Engineer: The target is a bacterial NusG-like N-terminal domain-containing protein.

Target sequence: MATNKPVEVEELFGDLEPASDDKKWYVIRTKPRREKKLAEYAGKAEINYYLPLRESERIYDRRKIVFTKPLFPGYVFVKCNYAQKKQLTITGHTAHFINVRNDQELTDELKNIHFGLQKGAALSETDFLDKGIKVRIKSGSFEGLTGFVKDQKNIREVILQVNLLRQAVCVVVNPENVEIVRQ

Starting binder: MELTKKELLEAFNAFAKEAGAKINQVLEENPGESTEEHIKMMKVVIEDYFKEFQEDVKRYERKKAQ

The two are predicted to dock like this:
Amino acid sequence: MATNKPVEVEELFGDLEPASDDKKWYVIRTKPRREKKLAEYAGKAEINYYLPLRESERIYDRRKIVFTKPLFPGYVFVKCNYAQKKQLTITGHTAHFINVRNDQELTDELKNIHFGLQKGAALSETDFLDKGIKVRIKSGSFEGLTGFVKDQKNIREVILQVNLLRQAVCVVVNPENVEIVRQ
Amino acid sequence: MELTKKELLEAFNAFAKEAGAKINQVLEENPGESTEEHIKMMKVVIEDYFKEFQEDVKRYERKKAQ
């Protein structure tokens, strides 16, 4: 740390596939403001992690300052074995590990979020939706993205959520590009 | 459950380091601006990071209560 520069990390090291025999997915609750530090360590240690990030802007007198912030503050997703879990713990950046009981559900949710971010979706924080109507984006820049809407008359905000965390983000879309998924 | 004084100081120190690093980046990206303008940029960064620090503390305290 010879330079006084912000920590810059890739959002993903490895993949978002369900865990193998000797590895497990965890959600790490980090200590305050340690998400990027933990991800930086994990990447250097070749530990599979996902830290979704969003851009936030402050506009001041025709000036724009861009901040990069965790999409889910306080959380980093990791796929690791026991030895790697110990490595992450020793960093001092973790508060505790949340066990993942449903790897398939979590990985599907993260893949969807990652897909949206890769397509340039501007995701903003929103309230978790307990009973939403499932939708899919059928056309446009976000074709293939899935999510939920609050009701059939308010389909401009598509909600992506992580059930384990009970947290959600949303993207504003053209309602004409959205279809309701019947099941 | 409340943060200990040690935990709060650690969170504050993390905020301060990050804010300083971001300020350095912003000034390097805008080298031709006046001192007055640089100070305005510093204030914007400090205010943003301090707001996030407050929210992070609140989130952390809720987690410890669970």

Analyst: All structures and outcomes here are computed predictions, with no experiment behind them.

Engineer: What does N30W do? This binder loop asparagine only grazes the target's R63.

Analyst: It is predicted to be neutral, so the start remains the running best. The tryptophan rests against R63, but binder K40 loses its salt bridge to target D61, perhaps offsetting that contact.

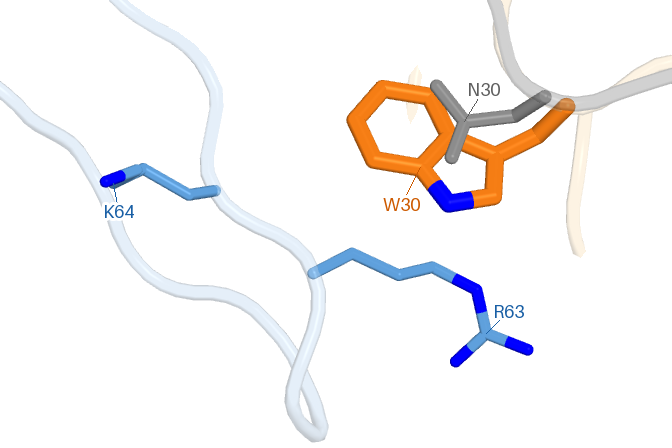
N30W near target R63 and K64, with the old side chain gray, the new one orange and target residues blue. Each close-up shows one of several predicted models, with close polar atoms joined by dashes; the text counts only contacts that most of the models share.

Engineer: And K22M, in helix 1? The lysine touches target P6 and F67 and hydrogen-bonds to the backbone of V66.

Analyst: The modelled interaction gets weaker. Methionine still touches P6 and F67, but its side chain cannot donate the hydrogen bond, which probably explains the loss.

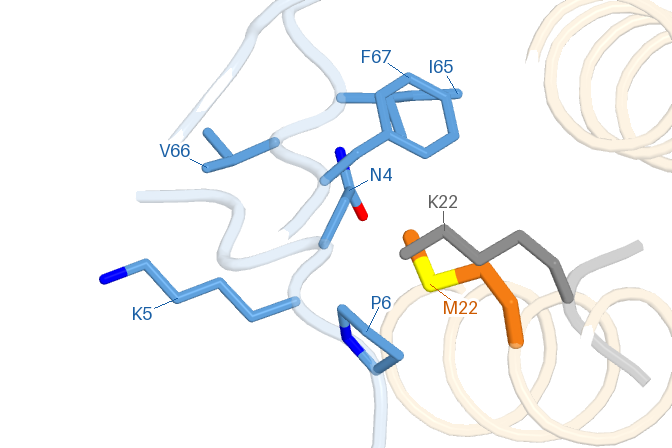
K22M beside target P6, V66 and F67.

Engineer: What about E18W+N24Y? In helix 1, E18 forms a salt bridge with target R33, and N24 hydrogen-bonds to the backbone of target N4.

Analyst: The pair is predicted to be deleterious. No reliable binding arrangement emerges. Trading polar contacts for bulky rings may be responsible, but neither replacement can be singled out.

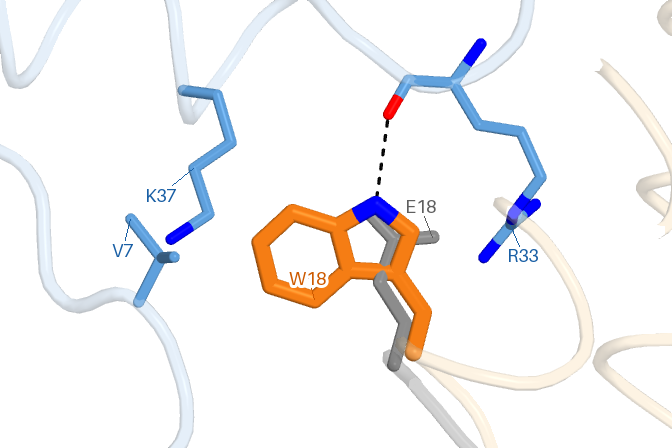
E18W with target V7, R33 and K37.

Engineer: V45, in helix 2, sits against target F67. How does V45Y fare?

Analyst: The modelled interaction gets much weaker. The binder cannot be placed with confidence, so I can only infer that tyrosine is too large for the space beside F67.

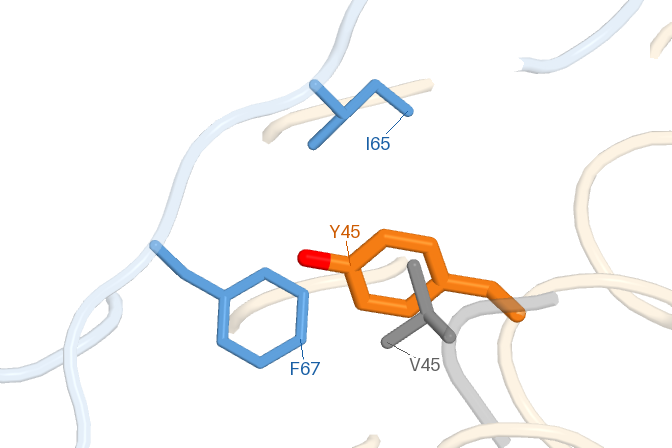
V45Y next to target I65 and F67.

Engineer: K51A removes a helix 2 positive charge near the target's positive R58. What follows?

Analyst: The predicted effect is neutral. Alanine makes no lasting target contact. Binder D48 and F53 gain contact with target R58 and R33 respectively, while binder E18 loses its packing against R33. Removing the repulsion alone seems insufficient.

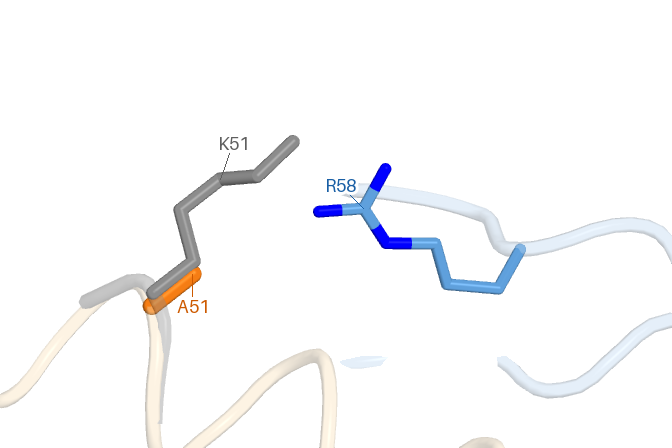
K51A and target R58.

Engineer: And D56V? This helix 2 aspartate forms a salt bridge with target R33 but lies near the target's negative E35.

Analyst: It is predicted to be strongly deleterious, and the binder's placement becomes uncertain. Pairing with R33 probably matters more than any repulsion from E35.

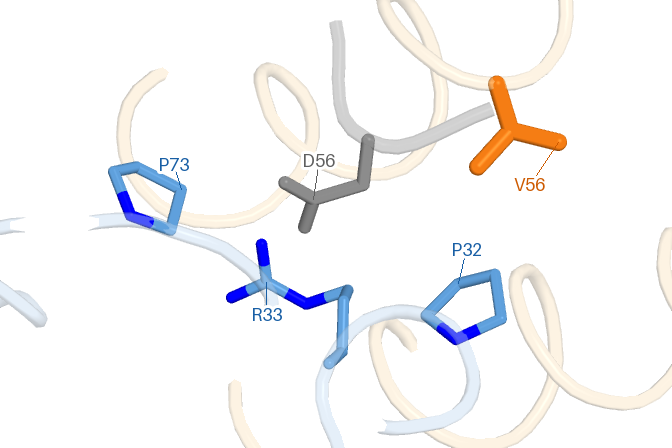
D56V laid onto the earlier design's pose, with target P32, R33 and P73.

Engineer: Consider V44W+R59I, in helix 2. V44 nestles among target R58, Y60 and I65, while R59 touches target P73 and makes a backbone hydrogen bond to R29.

Analyst: The modelled interaction weakens, with no dependable structure to inspect. Tryptophan may crowd its site, or isoleucine may forfeit the arginine's contacts; this variant cannot separate the two.

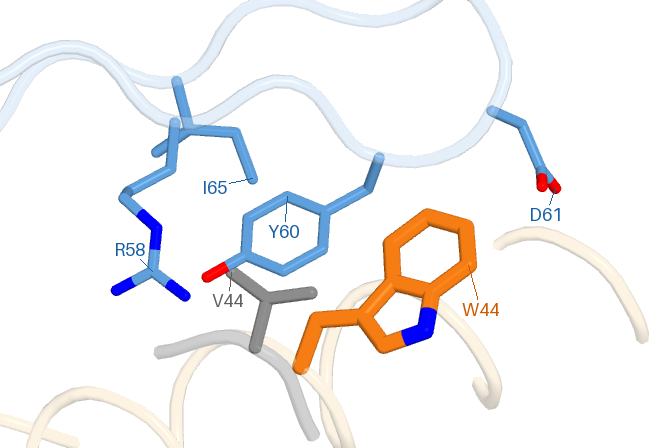
V44W among target R58, Y60, D61 and I65.

Engineer: What of K40Y? The helix 2 lysine lies against target Y60 and pairs with D61.

Analyst: This replacement is predicted to be deleterious, leaving the start as the running best. The tyrosine's contacts are uncertain, though a rigid ring may fit less well than a flexible lysine.

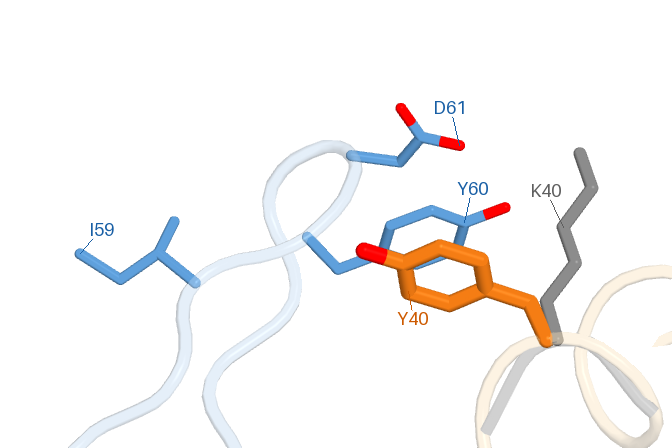
K40Y superimposed on the earlier design's pose, with target I59, Y60 and D61.

Engineer: How about F15N+D48Y? F15, in helix 1, just brushes target R33. D48, in helix 2, touches target F67 and forms salt bridges with R58 and K69.

Analyst: The modelled interaction gets much stronger, and this becomes the running best. N15 settles against R33, while Y48 gives up the salt bridges and lies against R58 and F67. Binder M1 now reaches target R29 and G74, and binder E7 reaches target P32, although binder E18 and Y60 leave R33 and P32 respectively. An aromatic ring plausibly suits arginine and phenylalanine neighbours, but the credit belongs to the pair.

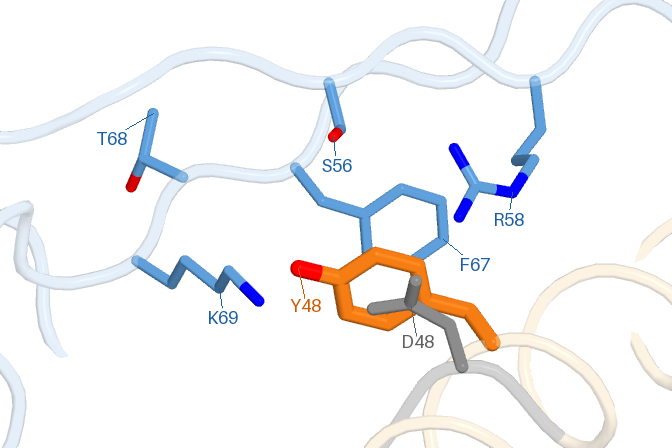
D48Y with target R58, F67 and K69.

Engineer: On that background, what does D56P do? The aspartate still pairs with target R33.

Analyst: It is predicted to be deleterious. Proline holds no steady contact, and binder M1 and E7 lose theirs, though binder N15 and E18 gain bonds to R33. As with valine, the missing salt bridge is a likely cause, and proline may also distort the helix.

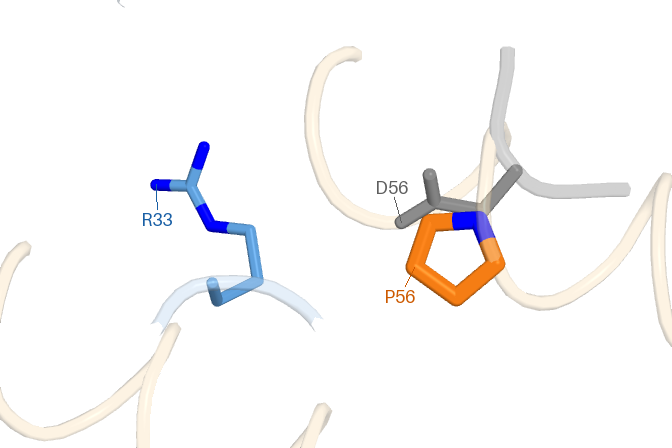
D56P beside target R33.

Engineer: And K51E, reversing the charge of the binder lysine near target R58?

Analyst: That is predicted to be beneficial and joins the running best. Glutamate forms a salt bridge with R58, and binder E2, N15 and E28 gain polar contacts with target R29, R33 and K5 respectively. Since alanine was neutral on the earlier background, creating attraction probably counts for more than removing repulsion.

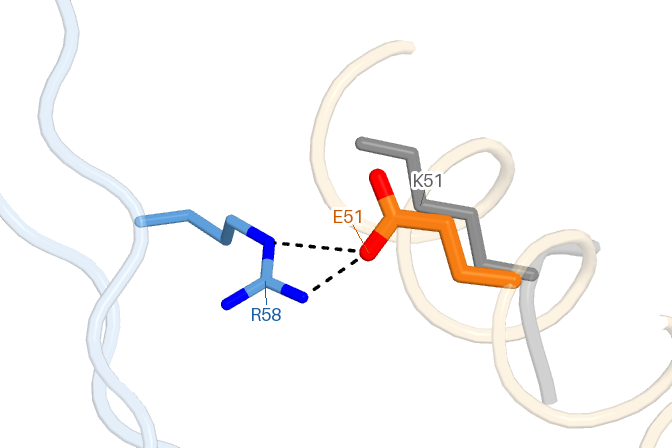
K51E beside target R58.

Engineer: E52, in helix 2, forms salt bridges with target R33 and K69, plus a backbone hydrogen bond to R33. What happens with E52G?

Analyst: The modelled interaction becomes weaker. Of those contacts, glycine keeps only the backbone bond. The lost charge pairing is the likely reason, perhaps along with a more flexible helix.

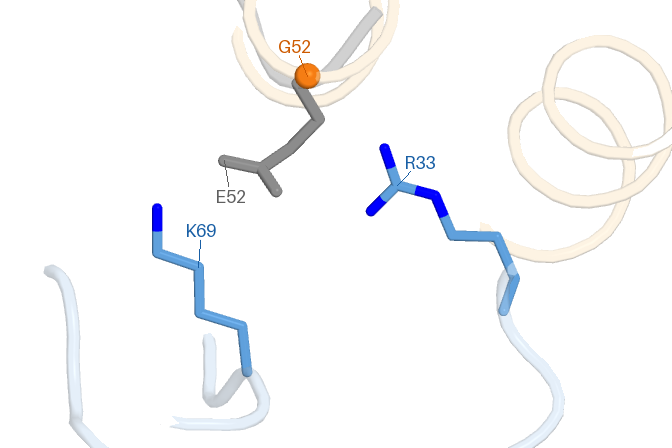
E52G with target R33 and K69.

Engineer: What about K22F? The binder lysine still touches target P6 and F67 and bonds to the V66 backbone.

Analyst: The predicted effect is deleterious. Phenylalanine spreads across target K5, P6, I65 and F67, but the hydrogen bond disappears and the binder's N-terminus loses contacts. Together with methionine, this suggests that nonpolar packing cannot substitute for that bond.

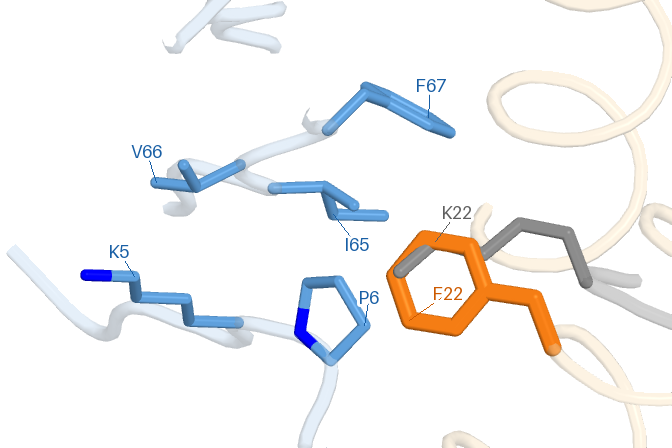
K22F among target K5, P6, I65, V66 and F67.

Engineer: A11, in helix 1, now only skims target P32 and R33. How does A11V do?

Analyst: The modelled interaction gets stronger, so the running best takes on V11. The valine itself hardly meets P32, so its own contacts don't explain the gain. Binder A14 now touches P32 and binder E18 regains its R33 salt bridge, while binder M1 loses its contacts. A small shift in the helix's seating may be responsible.

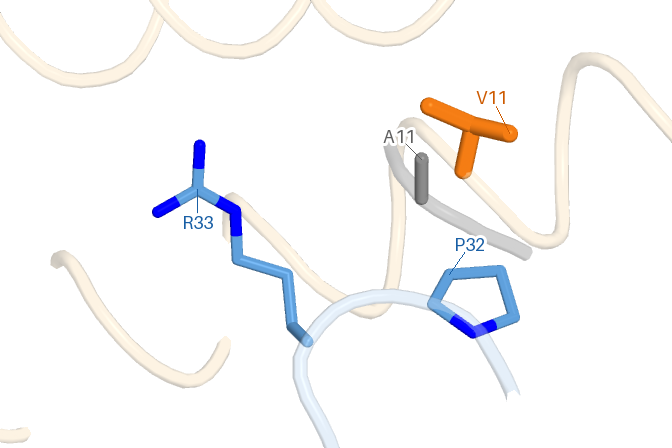
A11V near target P32 and R33.

Engineer: And N15Y+K63E? Binder N15 touches and hydrogen-bonds to target R33, while K63, in helix 2, lies against the target's like-charged R29.

Analyst: Together they are predicted to be neutral, and neither is kept. E63 forms a salt bridge with R29. Y15 touches R33 without the hydrogen bond, and binder E52 and D56 lose their salt bridges to it. The gains and losses may cancel.

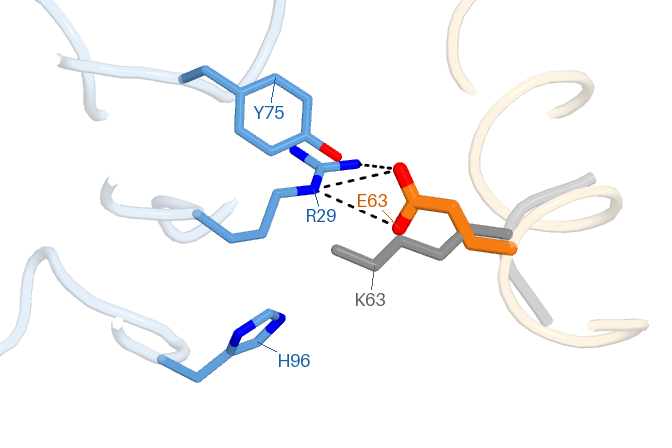
K63E with target R29, Y75 and H96.

Engineer: Which design is best overall?

Analyst: The one carrying A11V+F15N+D48Y+K51E. Its modelled interaction is much stronger than the start's, and its interface is confidently predicted.

Its sequence: MELTKKELLEVFNANAKEAGAKINQVLEENPGESTEEHIKMMKVVIEYYFEEFQEDVKRYERKKAQ

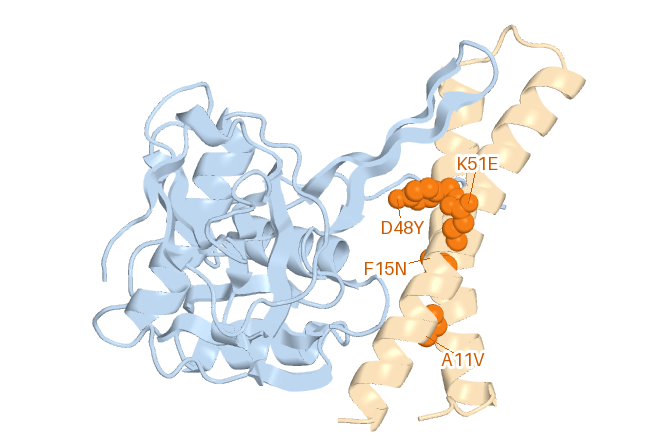
The whole final complex, with the target pale blue, the binder pale orange and side chains that differ from the start as orange spheres.

Engineer: What does this target want from a binder?

Analyst: The predictions favor a nonpolar patch flanked by partners for the target's positive charges. Binder V44, V45, Y48 and Y49 cover the strand surface formed by target R58, Y60, I65 and F67, with glutamate at binder position 51 pairing with R58. Target R33 is surrounded by the binder's acidic E18, E52 and D56 and hydrogen-bonding N15, though N15 and Y48 are supported only as a pair. Binder K22 and N24 supply hydrogen bonds to the target's backbone, and valine is favored over alanine at 11.

On the binder, the predictions argue against tyrosine at 40 or 45, nonpolar replacements at 22, and losing the acids at 52 or 56. Bulky rings at 18, 24 and 44 are also suspect, although that evidence comes only from combined replacements.